The target is glutaredoxin from Chloroflexota, possibly a single domain of the protein.

Target sequence: MPAVSTPLPELILYARPGCHLCDEARGAIELVLADRRRRGLSVPTVVERDIEADPELHRRFLERIPVVELGTARLELATSVARLRRLLADVLDDVDAPAPV

Starting nanobody, numbered sequentially along the chain: QVQLVESGGGSVQAGGSLRLSCAASGRTDSIAIMAWFRQAPGKERENVAVIAWLLDSTYYAESVKGRFTISRDNAKNTVYLQMNSLKPEDTAVYYCAAIDVDYDGNNYLDEPDYWGQGTQVTVSS

The predicted pose of the binder on its target:
């Protein structure tokens, strides 16, 4: 049994065409992931879902997009770099590590 | 410190094309996003196009979709804006901007970390 790692959850962005806030979210996600890569932290794969392609997603998310899901966590109106950075850290980083001196 | 230098502006008749360049120098390893903005006389500066490094994604203002293309040359730390089918409404000063990976605000397009000096584009009827 490998003891290396748990597979990373995908970062799912729910969006639709013509959504300016969704464009802002894409850039915010870029900034957070690029910073994590530079720092040697885990970087999940990004998957976009077009809510216009699925009536259930449309009903659920129309007034909430852009929505980011990562594992079981969710952030609605996900355009804040600071909030996305916190979301990824909370879900992906090992909080049991010893505190730095 | 990052310096951005735009070039390629000028005058062209409606329907014509121009290619803008933005050369980045200094601590460019920390740049995650580069963007083009423009400011027409008497109007507020607006984002025109964005290119993201890691995800290799681009997006554009609705008014320029299908006519403008943003691209990059990683070897030269240079971003381009190819402007085709130009209209008099595209007349503006065009600015290059860059956003650092350590950006910690809410909207990276309201206050990018770095700006170039601007280059004038004039499109006549």
């Amino acid at each position: 049994m490998p003891a290396v790692s748990t597979p990373l959850p995908e970062l799912i962005l729910y969006a639709r065409p013509g959504c300016h806030l969704c464009d802002e979210a894409r850039g915010a996600i870029e900034l957070v992931l690029a910073d994590r890569r530079r720092r040697g932290l885990s970087v999940p794969t990004v998957v976009e879902r077009d809510i216009e392609a699925d009536p259930e997603l449309h009903r659920r998310f129309l007034e909430r997009i852009p929505v980011v899901e990562l594992g079981t966590a969710r952030l609605e109106l996900a355009t804040s770099v600071a909030r996305l950075r916190r979301l990824l850290a909370d879900v992906l980083d090992d909080v049991d590590a010893p505190a730095p001196v | 410190q990052v310096q951005l230098v735009e070039s390629g502006g000028g005058s062209v008749q409606a329907g014509g094309s121009l290619r803008l360049s933005c050369a980045a120098s200094g601590r460019t390893d920390s740049i995650a996003i580069m963007a083009w903005f423009r400011q027409a006389p008497g109007k507020e500066r607006e984002n025109v196009a964005v290119i993201a490094w890691l995800l290799d994604s681009t997006y554009y203002a609705e008014s320029v979709k299908g006519r403008f293309t943003i691209s990059r040359d990683n070897a030269k730390n240079t971003v381009y804006l190819q402007m085709n089918s130009l209209k008099p409404e595209d007349t503006a000063v065009y600015y290059c901007a860059a956003i650092d990976v350590d950006y910690d605000g809410n909207n990276y397009l309201d206050e990018p970390d770095y700006w170039g000096q601007g280059t004038q584009v004039t499109v006549s009827s």

All structures and binding outcomes here are computational predictions, and none comes from an assay.

What does Y108->N in the binder's CDR3 do to the starting design? It is predicted to destabilize the complex. The tyrosine lies against target helix residues E24, G27, A28 and L31, whereas asparagine makes no lasting contact. Binder Y103 also loses its hold on target V81 and R85. New contacts elsewhere apparently cannot replace the broad ring, so the starting design remains the reference.

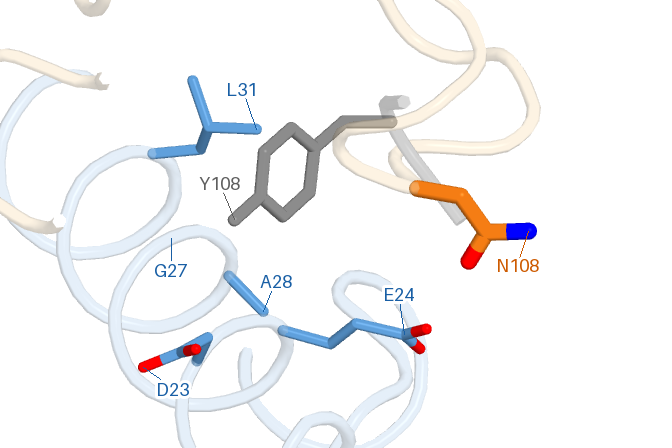
Y108->N beside target D23, E24, G27, A28 and L31, with the old side chain gray, the new one orange and target residues blue. These views use one predicted model apiece and draw its polar contacts as dashes; a bond that most other predictions lack is treated as absent in the text.

How does A52->N in CDR2 fare? Computed binding drops sharply. The alanine rests against target E30, but the mutant cannot be placed on the target with confidence, so its contacts are unknown. One possibility is that a polar amide is costly to bury here.

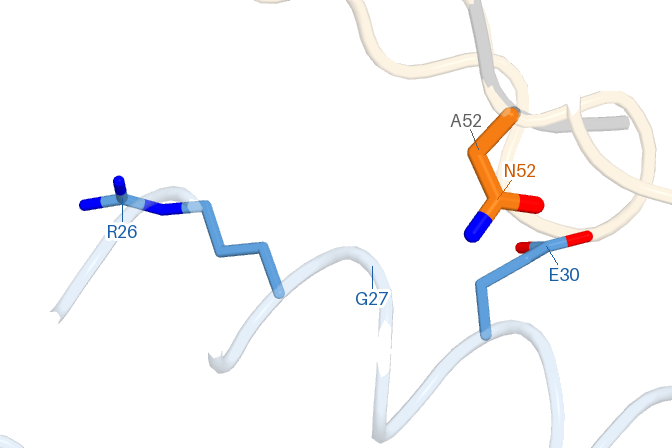
A52->N laid onto the reference pose, near target R26, G27 and E30.

Does W53->Q, also in CDR2, matter? Predicted binding is about the same. Both residues hydrogen-bond to target E30 through their backbone, an interaction that does not require the tryptophan ring. The reference keeps W53.

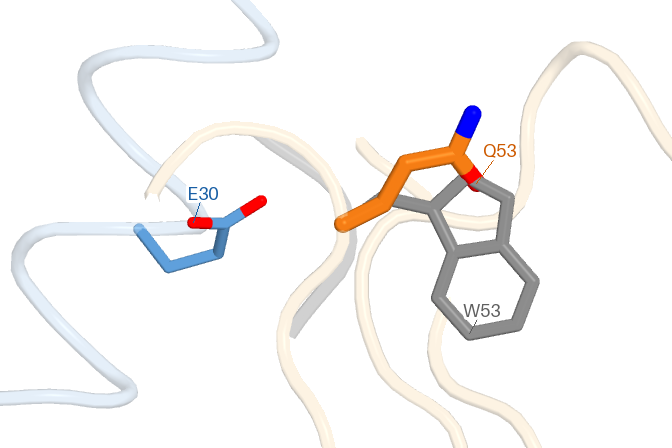
W53->Q beside target E30.

What follows from Y59->N in CDR2? The mutant is about as likely to bind as the reference, by the model. Asparagine sits against target D23 just as tyrosine does, suggesting that this contact needs no aromatic ring. The mutation is not kept.

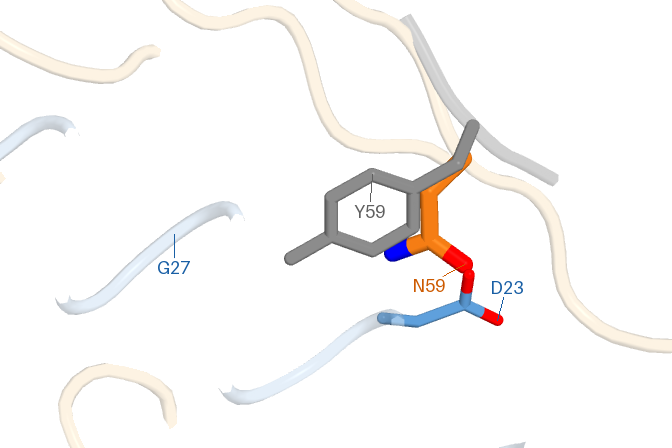
Y59->N with target D23 and G27.

What is the effect of D104->S in CDR3? Computed binding hardly moves, and the reference stands. The aspartate only grazes target A82 and R85, and serine has no persistent contact. The hydrogen bond from binder N106 to target S80 disappears too, so neither it nor the negative charge seems essential.

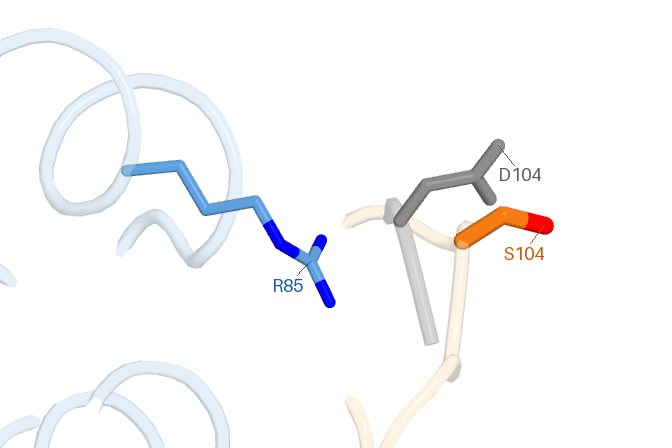
D104->S near target R85.

How does the complex respond to N107->P in CDR3? The mutation is computed to be unfavorable and is dropped. Asparagine scarcely reaches target E24, while proline settles against G27 and L31. However, binder I33 loses target G27, I99 loses L31, and Y103 loses V81. Proline restricts the backbone and may reshape the loop, gaining contacts at the expense of more useful ones.

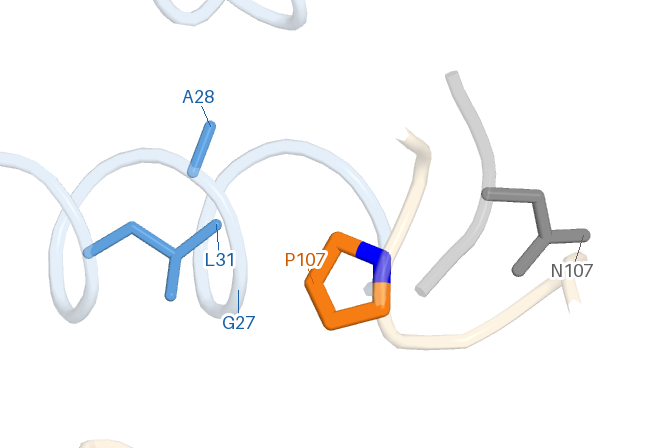
N107->P with target G27, A28 and L31, the old binder laid onto the new pose.

What about Y59->H in CDR2? Predicted binding is essentially unchanged. Histidine takes over the tyrosine's contact with target D23, much as asparagine does, again pointing to a tolerant position. The reference retains Y59.

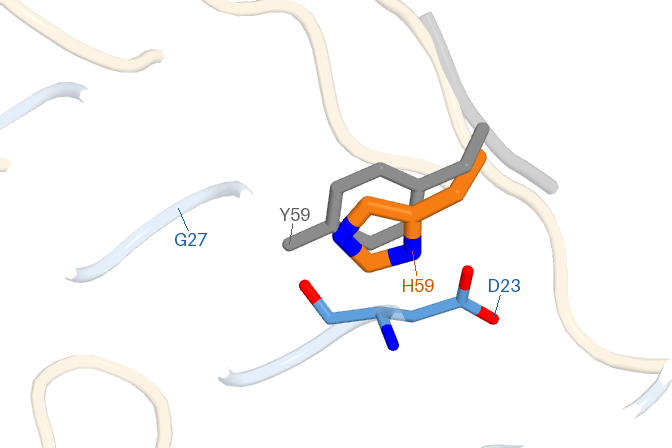
Y59->H with target D23 and G27.

Does N106->H in CDR3 shift the outcome? It is computed to be roughly neutral and is not carried forward. Histidine preserves the hydrogen bond to target S80, leans against that residue and adds a backbone-to-backbone hydrogen bond with V81. Binder Y108 also reaches target V81. The contacts do not explain why these additions bring no gain.

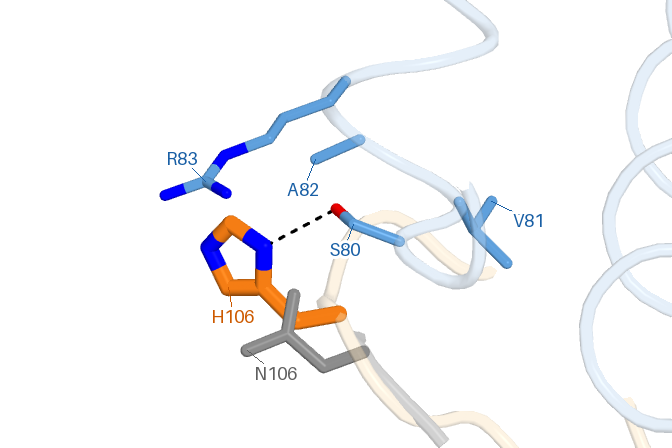
N106->H beside target S80, V81, A82 and R83.

What happens with G105->Y in CDR3? Predicted binding is weaker, so glycine stays. It brushes target V81 and A82, and the much larger tyrosine only brushes V81, while binder Y59 gains a contact with target R26. These contacts do not account for the decline. Perhaps the loop needs the backbone freedom of glycine.

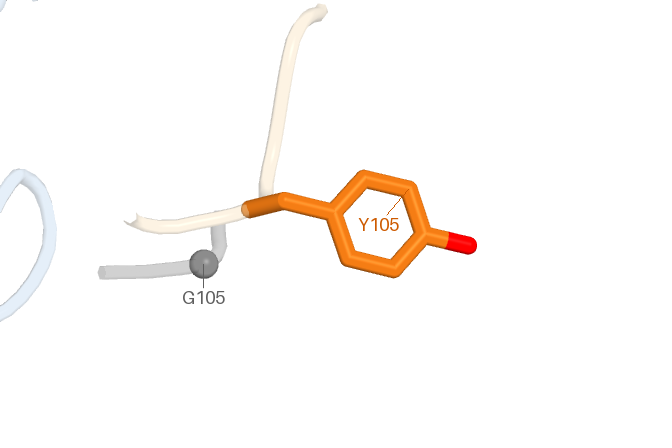
G105->Y, with no target residue close enough to be drawn.

How does Y108->A in CDR3 compare with the reference? This mutant is less likely to bind, by the model, and is set aside. The ring's contacts with target E24, G27, A28 and L31 shrink to a faint touch on L31. As with asparagine here, binder D102 gains a salt bridge to target R38 and Y103 loses V81. Both smaller replacements, polar and nonpolar, suggest that the ring's breadth matters.

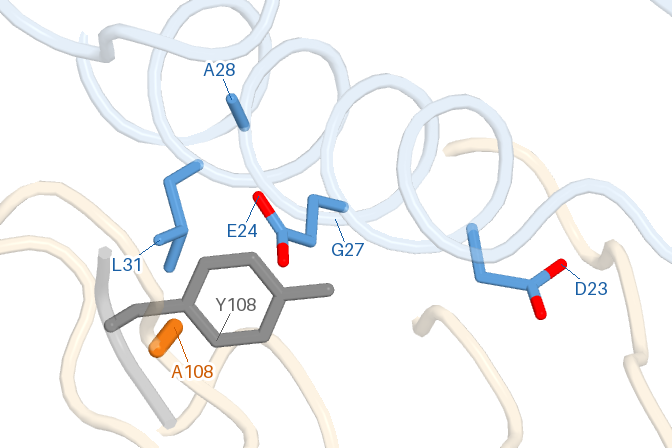
Y108->A with target D23, E24, G27, A28 and L31.

What does I99->L in CDR3 do? Computed binding goes down, and isoleucine is retained. Both side chains meet target L31, and the mutant even adds a hydrogen bond from binder N107 to target E24, so the contacts leave the result unexplained. Isoleucine branches closer to the backbone, which may fit this spot better.

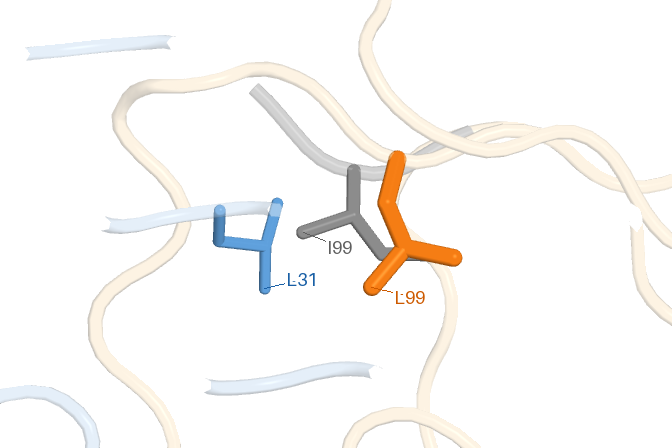
I99->L beside target L31.

What comes of A52->L in CDR2? It is predicted to stabilize the complex, and this mutant becomes the reference. Alanine touches only target E30, while leucine extends across R26, G27 and E30. Glycine has no side chain, so G27 probably leaves room on the helix that leucine can fill. Asparagine is similar in size but fares far worse, which suggests that nonpolar character counts too. The gain comes although binder Y103 loses target V81 and N106 loses its bond to S80.

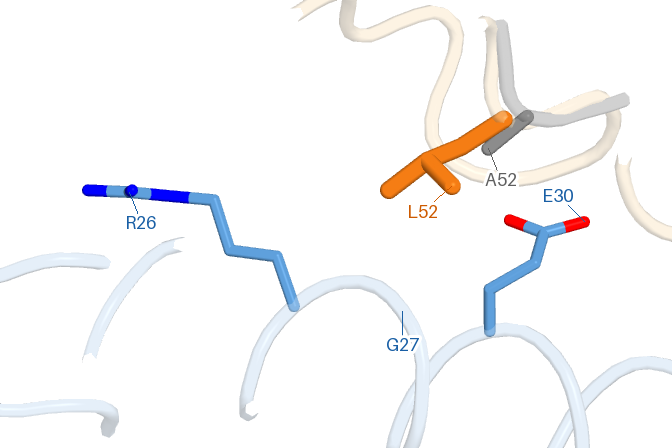
A52->L with target R26, G27 and E30.

With L52 in place, how does Y59->R in CDR2 fare? Predicted binding stays about level, and the mutation is not adopted. Arginine keeps the tyrosine's contact with target D23 and adds a salt bridge to it. Binder A32 and L54 gain some packing, but Y108 loses its contact with target E24 and its hydrogen bond to the D23 backbone. These changes may cancel, or the salt bridge may be worth little in competition with water.

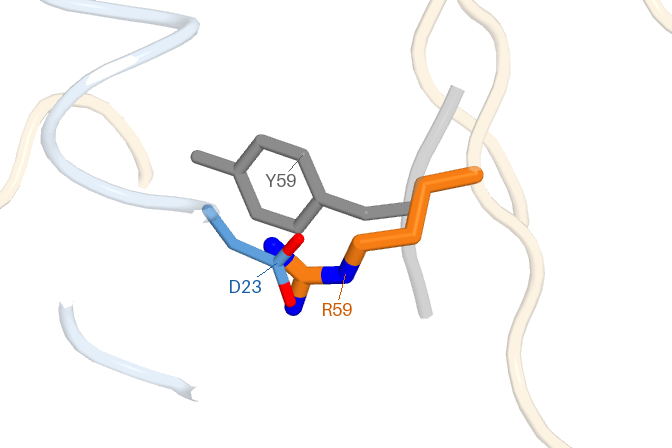
Y59->R beside target D23.

What is the consequence of L54->K in CDR2? Predicted binding is much weaker, so the reference keeps leucine. Lysine preserves the backbone hydrogen bond to target E30 but gives up the leucine's packing against L33 and R37. Binder I33 also loses target E30, and L55 loses V46. A positive charge is probably a poor match for a nonpolar patch bordered by arginine.

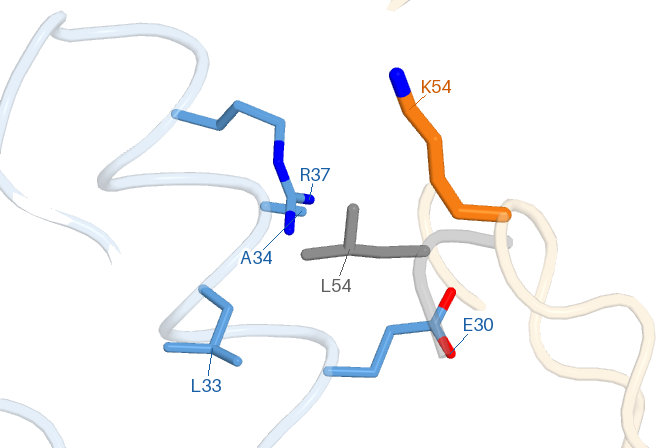
L54->K with target E30, L33, A34 and R37.

How does W53->L in CDR2 turn out? Computed binding goes up, and the mutant becomes the reference, carrying both L52 and L53. The residue's own contact is still the backbone hydrogen bond to target E30. Its neighbor L54 now also rests on target A34, though binder R27 comes near the like-charged target R38. Leucine may help the loop settle, an indirect effect. Glutamine makes no difference here in the starting design, so simply removing the ring may not be enough.

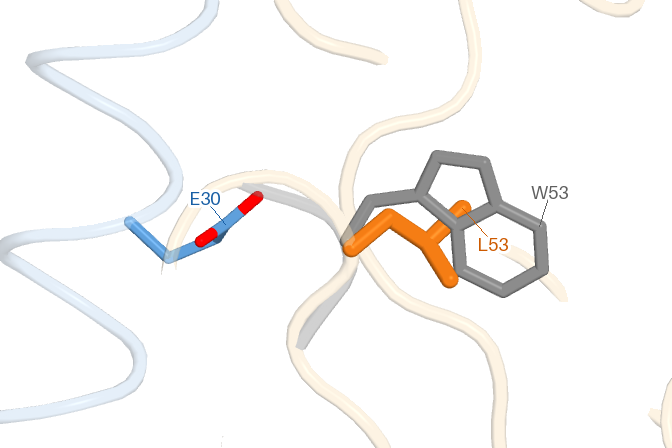
W53->L beside target E30.

What does L52->A in CDR2 do to this reference? The mutation is computed to be strongly unfavorable and is discarded. Alanine keeps the contact with target E30 but no longer reaches R26 or G27. Since nothing else is mutated, this supports the inference that nonpolar bulk at position 52 matters, also with L53 beside it.

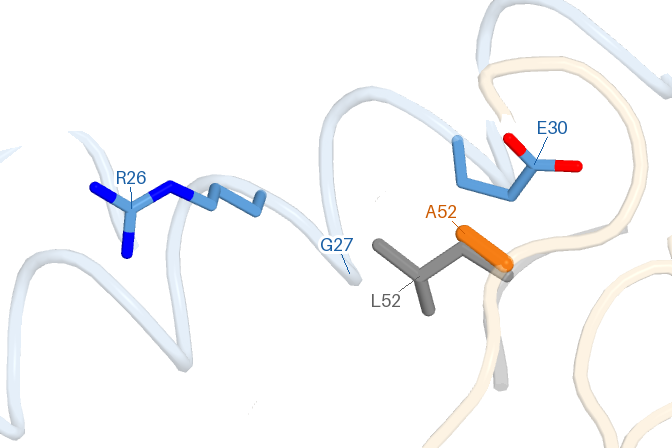
L52->A with target R26, G27 and E30.

The best design overall carries A52->L/W53->L. Its predicted binding is much stronger than that of the starting nanobody, and its interface is modelled with confidence.

Final sequence: QVQLVESGGGSVQAGGSLRLSCAASGRTDSIAIMAWFRQAPGKERENVAVILLLLDSTYYAESVKGRFTISRDNAKNTVYLQMNSLKPEDTAVYYCAAIDVDYDGNNYLDEPDYWGQGTQVTVSS

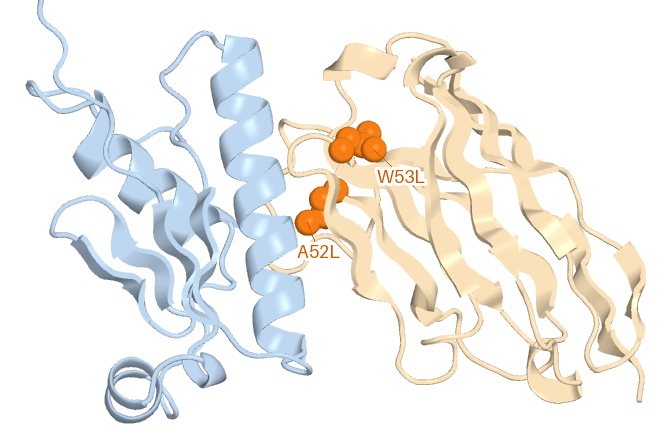
The final complex, with the target pale blue, the binder pale orange and the side chains that differ from the start as orange spheres.

The predictions favor a binder that covers the target helix from D23 to R38 with mostly nonpolar side chains. In CDR2, they favor leucine at 52 over target R26, G27 and E30, leucine at 53, and leucine at 54 against target L33, A34 and R37. The backbone of binder residues 53 to 55 hydrogen-bonds to target E30. In CDR3, the preferred residues are the broad Y108 over target E24, G27 and L31, and I99 against L31. Binder I33, L55, V101 and Y103 also line the interface, though no mutant tests them.

Binder position 59 accepts varied side chains, and the mutations at 104 and 106 change little, so extra polar contacts at these edges offer no clear predicted gain. The predictions argue against a small or polar residue at binder position 52, lysine at 54, leucine at 99, tyrosine in place of G105, proline at 107 and a smaller side chain at 108.